Antibody Fv variants against a Bacteroidota endonuclease

The starting design is an antibody Fv that sits on an endonuclease from Bacteroidota, its heavy chain lying along a strand of the target and its light chain covering a neighboring helix and loops. All structures here are predicted, and the binding changes are a computational model's assessment of them, not measurements.

Target: MKYYVYVLKSTMIEKHYVGFSTNVPRRLREHNAGKNRSTKPYRPYEILFIEAFDNKEGALSREKFLKSGQGREYIKKASWRNPPEADRLNTSPPMAGRI

Starting design: VH: EVQLLESGGGLVQPGGSLRLSCAASGFTSSARIMSWVRQAPGKGLEWVSSIFTSFDFIYYADSVKGRFTISRDNSKNTLYLQMNSLRAEDTAVYYCARPNAGYSGSLNPLDVWGQGTTVTVSS VL: QAVLTQPASLSASPGASASLTCTLRSGDSDLPYWMYWYQQKPGSPPQYLLRYLNDSHKQQGSGVPSRFSGSKDASANAGILLISGLQSEDEADYYCMIWDFLIIVFGGGTKLTVL

Predicted starting complex, target first:
């Protein structure tokens, strides 16, 4: 089973949403259907990038990093890169190096 | 400067199979999504299938689901469409299309198109 | 699933304006959507023109003249492509497009004739 950390980008304003799921397409649909209070006002959202993990612990650690101040800077740089460079489709350890 | 070139079209009997290729050249960057779009003679554009390059997200039009398979070889910058159980209504020019470089999201325009390859399904 | 409906044809005089409509019918009526527009001339692939969400969020395709612009009629749930100062080379087929979730929907196309 794959675990995903995903970052959505608002198409209206400079705003991101970081989440964790085993089914990213379902979550994107739920966000754009207005089922999440924090994303509803700035729909539609689109996938900025996704990172896949073979275990839940790695994914949760990465989600926590992406929600941090350093993670916010990483997301800004990812917004200026080619999409494949922003996607990490491996089981790499969290970037914070503390896990 | 990305250029797309489709190949693999031809004349085939109903029930037959073809494999289309779409090769990218020029100053290429990876695209987050690549798509096949077809156009029957004298008709409008019809979306066929899309693949997200970094995800196992693959989508098909209902008209081709179960018969067509989209795939990509990232090492060759090539998109494929395997077409099985072909029908007369599959007769069309088949285009591959993708976003250009510089877009940061996934809901981008298809602003790079190939010239198309013609598939004719006839007895 | 979303459906985009365009009139089959439209005629306008050189120097005039043409207003091409694209009506969206969807089960999810509250969702904001980007409307994408493409031009296709005979024997050529489509060319991207522009996309429009609202007056604060729009994007012109590379090299597309400013006389092409997008708008919406919210009461009709329709996107509009406006072509002003019509020239003979604007005679073409025009397609609207949206992303319906992660799939693509095209309208049936409008043939614009410049007389």
């Amino acid at each position: 089973m794959k675990y995903y950390v995903y970052v959505l980008k608002s198409t209206m304003i400079e705003k991101h949403y970081v989440g964790f799921s085993t089914n990213v397409p379902r979550r994107l649909r739920e966000h754009n259907a207005g089922k999440n209070r924090s994303t509803k006002p700035y729909r539609p959202y689109e996938i900025l990038f996704i990172e896949a993990f073979d275990n839940k612990e790695g994914a949760l650690s990465r989600e926590k990093f992406l929600k941090s101040g350093q993670g916010r800077e990483y997301i800004k740089k990812a917004s200026w890169r080619n999409p494949p460079e922003a996607d990490r489709l491996n089981t790499s350890p969290p970037m914070a190096g503390r896990i | 400067e990305v250029q797309l070139l489709e190949s693999g079209g031809g004349l085939v009997q109903p029930g037959g199979s073809l494999r289309l290729s779409c090769a990218a050249s020029g100053f290429t960057s990876s695209a987050r999504i690549m798509s096949w779009v077809r156009q029957a003679p004298g008709k409008g554009l019809e979306w066929v299938s899309s693949i997200f390059t970094s995800f196992d997200f693959i989508y098909y039009a209902d008209s081709v689901k179960g018969r067509f398979t989209i795939s990509r070889d990232n090492s060759k910058n090539t998109l494929y469409l395997q077409m099985n159980s072909l029908r007369a209504e599959d007769t069309a020019v088949y285009y591959c299309a993708r976003p250009n470089a510089g877009y940061s999201g996934s809901l981008n325009p298809l602003d790079v198109w190939g010239q198309g390859t013609t598939v004719t399904v006839s007895s | 699933q979303a459906v985009l409906t365009q009139p089959a044809s439209l005629s306008a005089s050189p120097g005039a304006s043409a207003s091409l409509t694209c009506t969206l019918r969807s089960g999810d009526s509250d969702l904001p959507y980007w409307m994408y527009w493409y031009q296709q001339k005979p024997g050529s692939p489509p060319q991207y023109l522009l996309r429009y969400l609202n007056d604060s969020h729009k994007q012109q395709g590379s090299g597309v003249p400013s006389r092409f612009s997008g708008s919406k009629d919210a009461s009709a749930n329709a996107g509009i492509l406006l072509i002003s100062g019509l020239q003979s080379e604007d005679e073409a087929d025009y397609y609207c497009m949206i992303w319906d979730f992660l799939i693509i929907v095209f309208g049936g196309g409008t043939k614009l004739t410049v007389l």

Numbering is sequential along each chain; antibody residues are marked heavy or light, and all others are the target's. At the start, heavy R32, heavy S106 and heavy L107 hydrogen-bond to the strand from E46 to L48, with heavy F55 and heavy F57 against I50. Light F101 and light L102 rest on the helix at P25 and L28, while light W34 and light H57 reach T11 and M12.

The first candidate, heavy S54R + light W34Y + light F101L, is computed to be unfavorable. It replaces a serine against D87 and L89, a tryptophan bonded to T11, and a ring lying on P25, L28 and R29. No reliable pose emerges to show which loss matters.

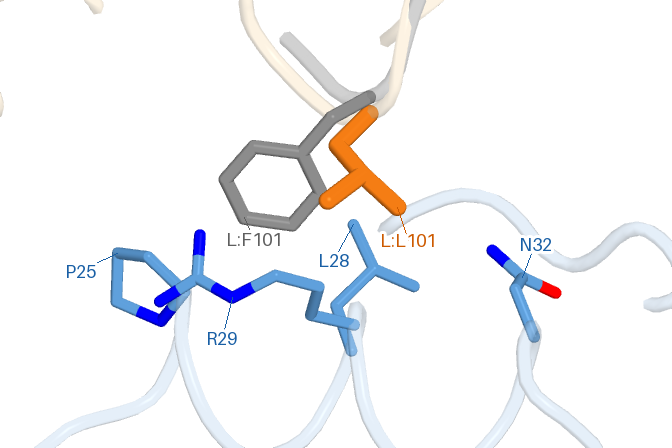
Light F101L is shown with the old side chain gray, the new one orange, and target P25, L28, R29 and N32 blue. The close-ups each come from a single predicted structure, whose polar contacts are dashed; some don't hold up in repeat predictions, and the text doesn't count them.

Heavy S104D + light P32L + light F101N is computed to be strongly unfavorable. Originally heavy S104 meets S79, and light P32 fits against R43 and P44. The new placement is uncertain, though a polar asparagine plausibly covers the helix's nonpolar face poorly.

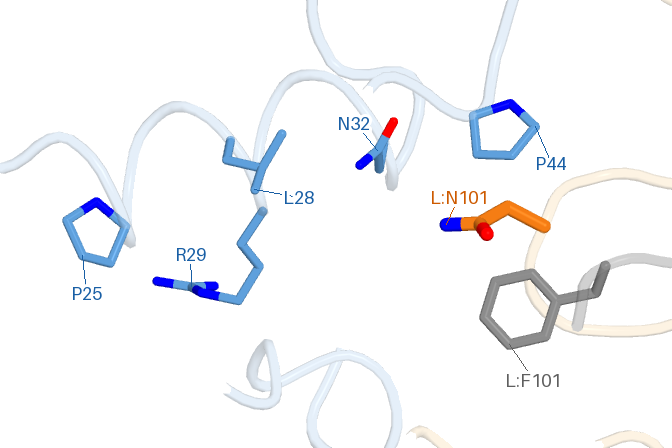
Light F101N appears beside target P25, L28 and R29.

For heavy S29F + light H57N, the computed change is unfavorable. Heavy S29 only grazes N82, whereas light H57 rests on M12 and bonds to its backbone. The histidine seems to have more to lose, but the candidate cannot be positioned well enough to tell.

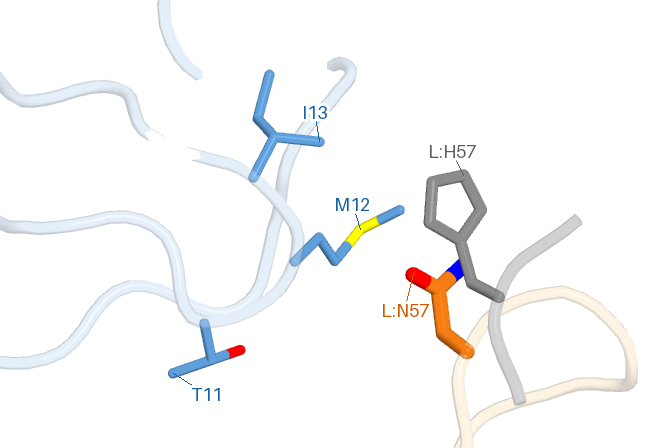
Light H57N is drawn with target T11, M12 and I13.

Heavy T53V + light L53F + light L102F is also computed to be unfavorable. Heavy T53 has no lasting partner, light L53 touches M12 and P44, and light L102 touches P25 and L28. Rings may crowd the spaces these leucines fill, although no dependable structure confirms it.

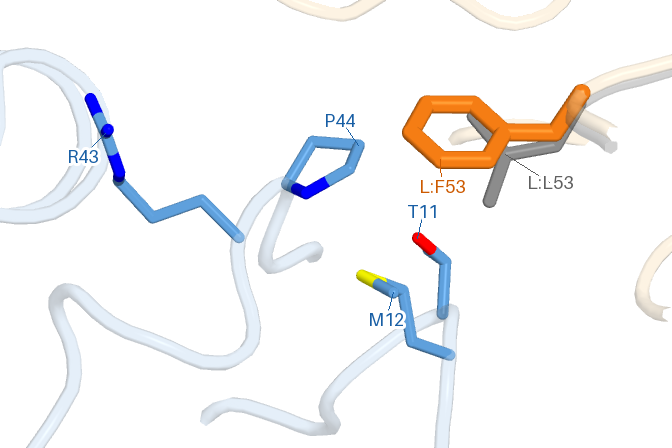
Light L53F is laid onto the earlier pose, near target M12, R43 and P44.

Heavy S30F + light L53I is computed to be strongly favorable and becomes the working design. Where the serine merely brushes P83, heavy F30 lies against R88, whose long side chain can support a ring. Light I53 keeps the contacts with M12 and P44, and heavy L107 now reaches P44 too. Added packing is a likely reason, but neither substitution is tested alone.

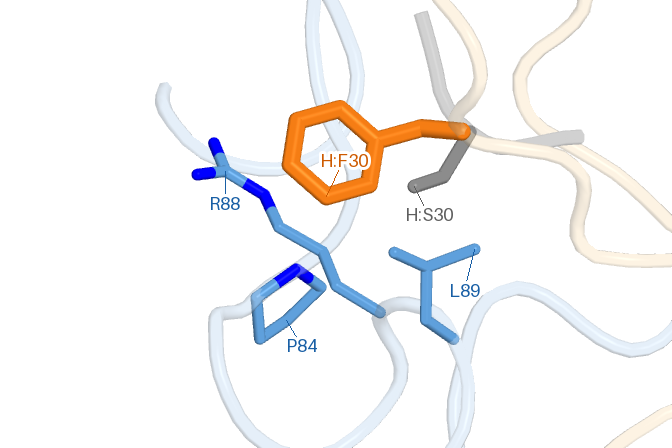
Heavy S30F is shown with target P84, R88 and L89.

Against this working design, heavy T53H + heavy D56M + light D30H is computed to be unfavorable. Heavy position 56 trades a hydrogen bond to Y4 for packing against I50, and the histidines lose their predecessors' faint contacts with D87 and R43. The Fv shifts and light L31 leaves N32, so the new nonpolar contact apparently fails to repay the losses.

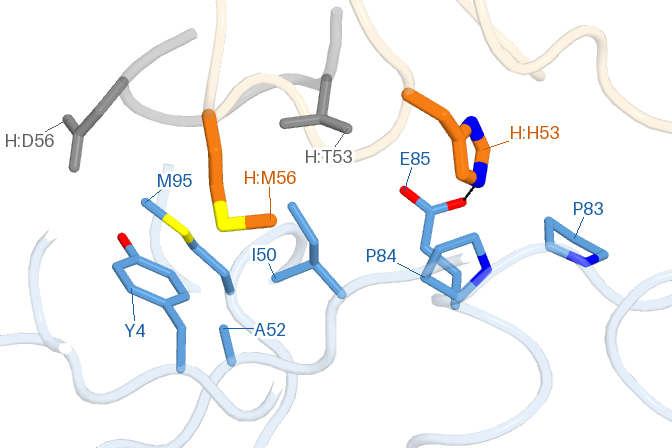
Heavy T53H + heavy D56M appears with target residues including Y4, I50 and P84.

Light L31R, on its own, is computed to be favorable and is carried forward. The leucine lies against N32 and R43, while the arginine keeps only N32. These contacts do not explain the gain, though arginine generally tolerates partial exposure to water better than leucine.

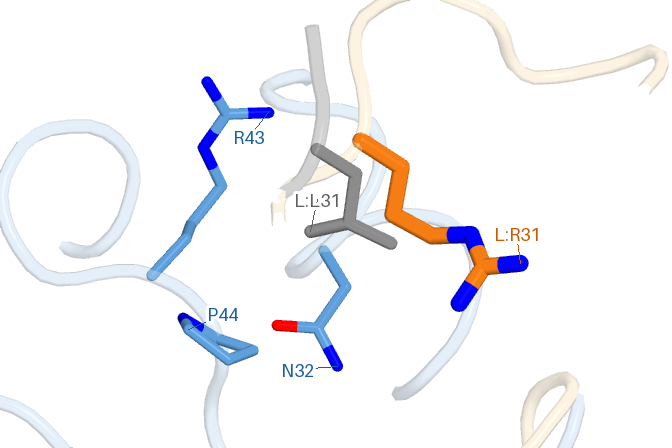
Light L31R is drawn beside target N32, R43 and P44.

Heavy T53M is computed to be neutral and is not kept. The threonine only skims D87 and the methionine finds no steady partner, suggesting that this side chain contributes little.

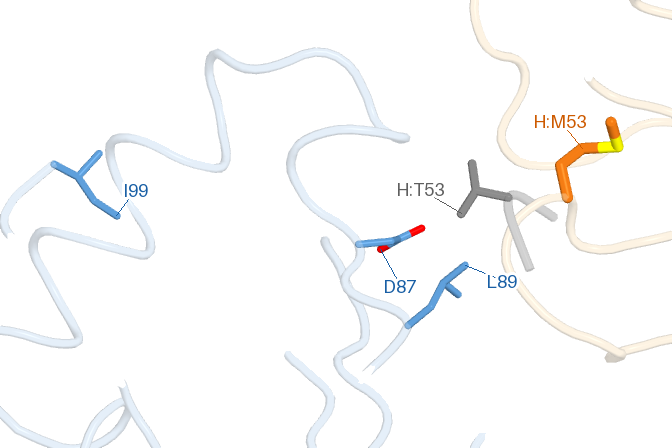
Heavy T53M is shown near target D87, L89 and I99.

The combination heavy S29I + heavy F57W + light H57F is computed to be unfavorable. Heavy position 29 stays off the target, and heavy W57 adds Y4 to its contacts with V24, P25 and I50. Light F57 still touches M12 but cannot hydrogen-bond to it. As the pose moves, the third heavy loop gains packing on I47 and F49, but heavy F30 leaves P83, and bonds from heavy R32 to L48 and heavy S106 to E46 break. The lost hydrogen bonds may outweigh the extra packing.

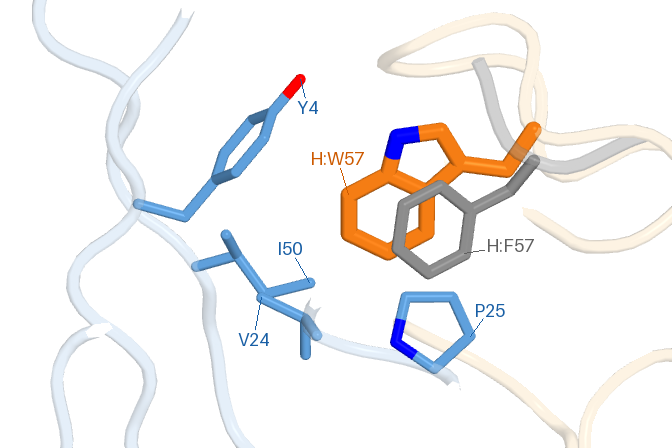
Heavy F57W appears with target Y4, V24, P25 and I50, the old binder laid onto the new pose.

Light P32E is computed to be strongly unfavorable. Proline nestles against R43 and P44, but glutamate hardly reaches either, and light R31 loses N32. No salt bridge forms despite the nearby arginine, so compact shape seems to matter more here than opposite charge.

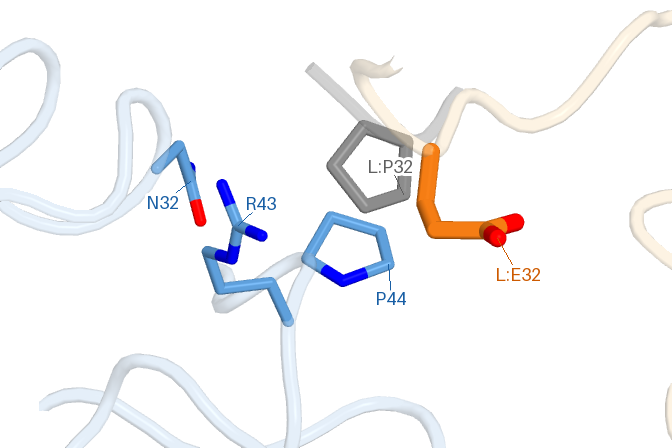
Light P32E is shown beside target N32, R43 and P44.

With heavy F57I, the computed effect is unfavorable. Phenylalanine spans V24, P25 and I50, whereas isoleucine just grazes I47 in a shifted pose. Both are hydrophobic, so this patch probably needs the ring's reach and breadth.

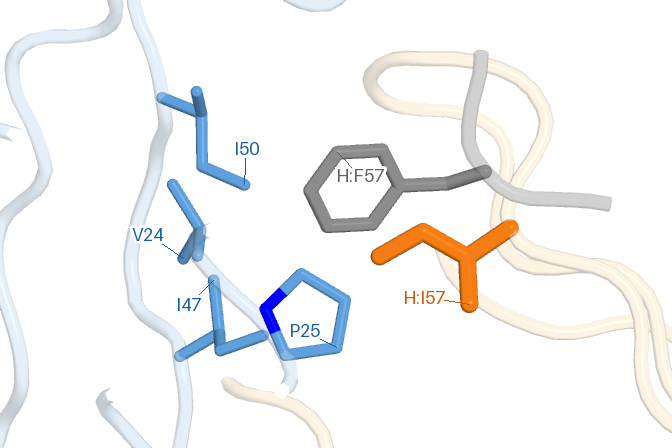
Heavy F57I is drawn with target V24, P25, I47 and I50.

Heavy T53S + heavy S104P is computed to make little difference, and the working design stands. The pose shifts, heavy position 53 loses its slight touch on D87, and the proline meets K9 in place of glancing contacts with I47, L48 and S79. Neither original side chain appears essential.

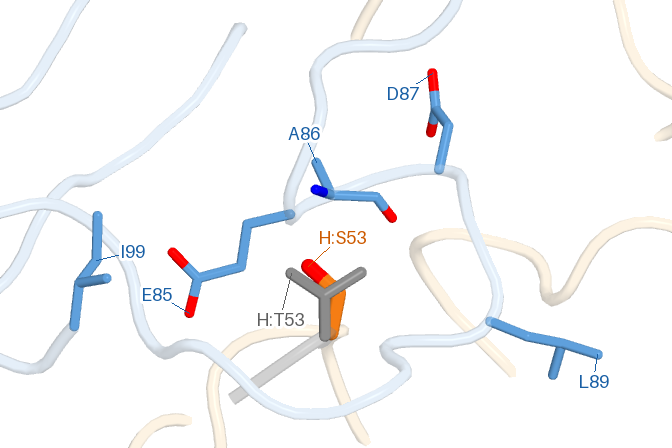
Heavy T53S appears near target A86, D87 and L89.

Heavy D56L + heavy G105N + light D30Q is computed to be markedly unfavorable. The leucine loses a faint contact with Y4, the asparagine brushes K9 and E46 instead of E46 and I47, and the glutamine still grazes R43. Such small differences do not explain so large an effect. The pose does move, perhaps because replacing glycine restricts the loop's shape.

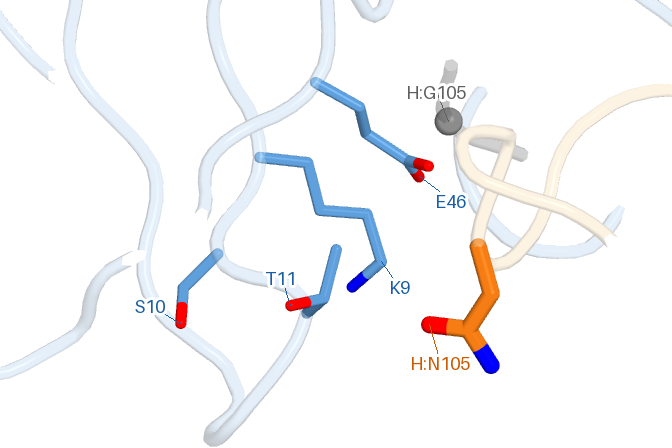
Heavy G105N is shown with target K9, S10, T11 and E46, the old binder laid onto the new pose.

The single substitution light W34Q is computed to be strongly unfavorable. Tryptophan both covers T11 and hydrogen-bonds to it, while glutamine holds no stable contact. The Fv moves and heavy L107 comes off P44. Glutamine can also donate a hydrogen bond, so the large, rigid ring is probably what holds this contact in place.

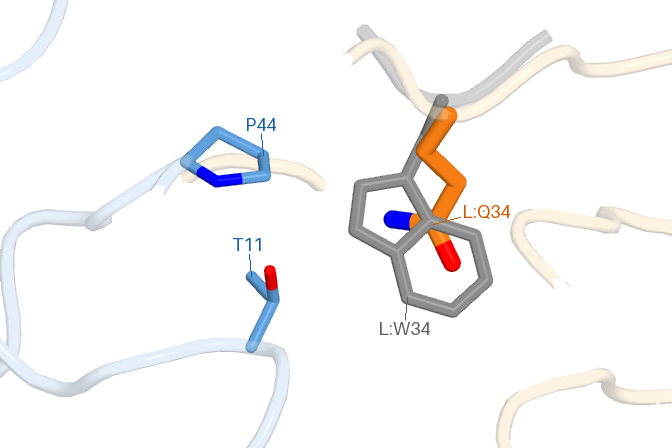
Light W34Q is drawn beside target T11 and P44.

For heavy T53N + heavy S106G, the computed result is strongly unfavorable. Heavy S106 lies against I47 and hydrogen-bonds to E46 and I47, using both its backbone and its hydroxyl. Glycine scarcely meets them, the asparagine only skims D87 and T91, and heavy F30 loses P83 as the pose shifts. Giving up the strand bonds with nothing in return is a plausible cause, though the pair is not separated.

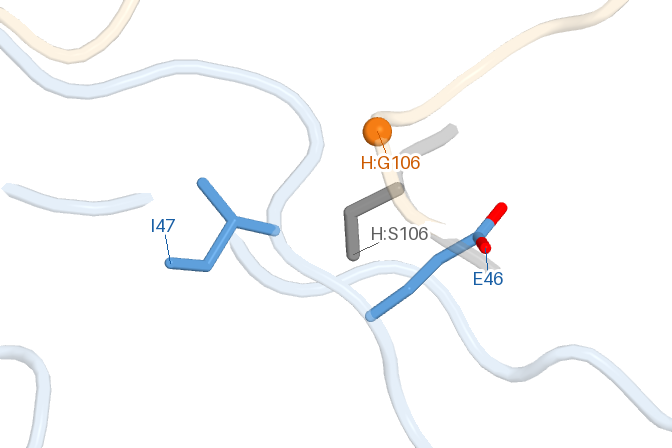
Heavy S106G appears with target E46 and I47.

Heavy R32Y + light D30Y + light L102N is computed to be very unfavorable. It removes the arginine's salt bridge with D87 and bond to the L48 backbone, the aspartate's slight contact with R43, and the leucine's packing on P25, L28 and I47. Lost charge pairing and lost nonpolar surface could both contribute, but the new pose is too uncertain to say.

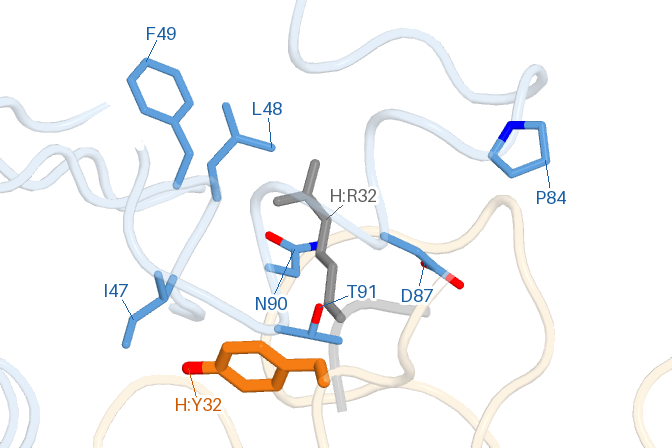
Heavy R32Y is shown near target I47, L48 and D87.

Heavy R32I + heavy F57V is likewise computed to be strongly unfavorable. Isoleucine touches I47 but cannot make the arginine's bonds to L48 and D87, and valine falls short of V24, P25 and I50. In the altered pose light F101 gains E46, while heavy S106 loses bonds to the strand and heavy L107 leaves P44. Shortening both side chains seems to unsettle the wider interface.

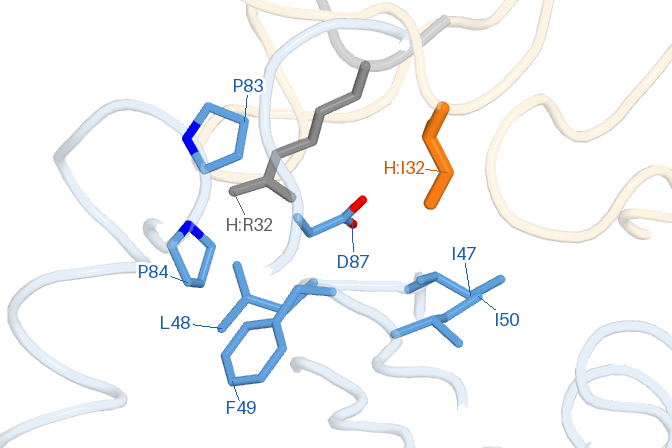
Heavy R32I is drawn with target I47, L48, P83 and D87.

Heavy F52Y + heavy S106G + heavy L107K is computed to be favorable and becomes the working design. Heavy Y52 keeps I47, adds packing on I50 and D87, and hydrogen-bonds to D87. Heavy K107 forms a salt bridge with E46, replacing the leucine's packing and backbone bond. Glycine again gives up the serine's strand contacts, but now heavy R32 gains a bond to the I47 backbone. The shift also takes heavy F30 off P83 and heavy F57 off I50. The new polar pairings may more than cover these losses, though no single substitution can be credited.

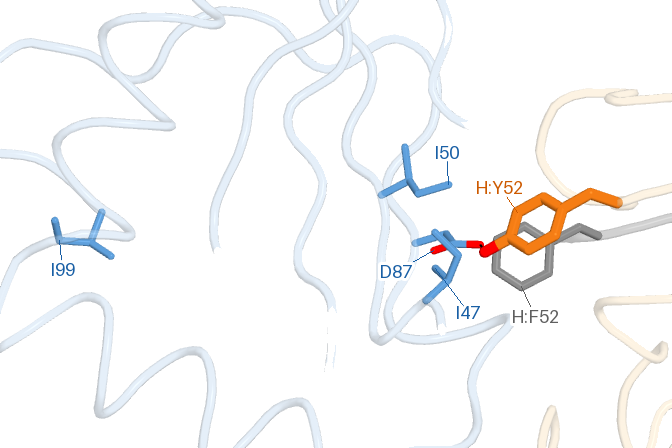
Heavy F52Y appears beside target I47, I50 and D87.

This last candidate is the best overall, computed to be strongly favorable relative to the start, with a confidently predicted interface. It carries heavy S30F + heavy F52Y + heavy S106G + heavy L107K + light L31R + light L53I.

Final design: VH: EVQLLESGGGLVQPGGSLRLSCAASGFTSFARIMSWVRQAPGKGLEWVSSIYTSFDFIYYADSVKGRFTISRDNSKNTLYLQMNSLRAEDTAVYYCARPNAGYSGGKNPLDVWGQGTTVTVSS VL: QAVLTQPASLSASPGASASLTCTLRSGDSDRPYWMYWYQQKPGSPPQYLLRYINDSHKQQGSGVPSRFSGSKDASANAGILLISGLQSEDEADYYCMIWDFLIIVFGGGTKLTVL

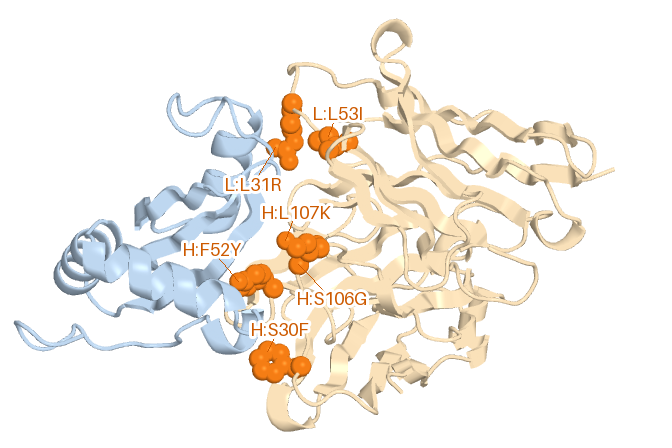
The final complex is shown with the target pale blue, the binder pale orange, and side chains that differ from the start as orange spheres.

The predictions favor a binder that covers this target's nonpolar patches with rings and pairs with the charges around them. Single substitutions give the clearest support for tryptophan at light 34 against T11, proline at light 32 against R43 and P44, phenylalanine at heavy 57 over V24 and P25, and arginine over leucine at light 31. In the final model, heavy F30, heavy F55, light I53 and light F101 supply further packing. Heavy R32 and heavy Y52 engage D87, heavy K107 pairs with E46, light D30 and light D100 pair with R43 and R29, and light H57 bonds to the M12 backbone.

The predictions disfavor smaller side chains at light 34 and heavy 57, and glutamate at light 32. Less directly, combined substitutions argue against replacing heavy R32, light H57 or light F101, and against dropping bonds to the E46 to L48 strand unless other polar contacts take their place.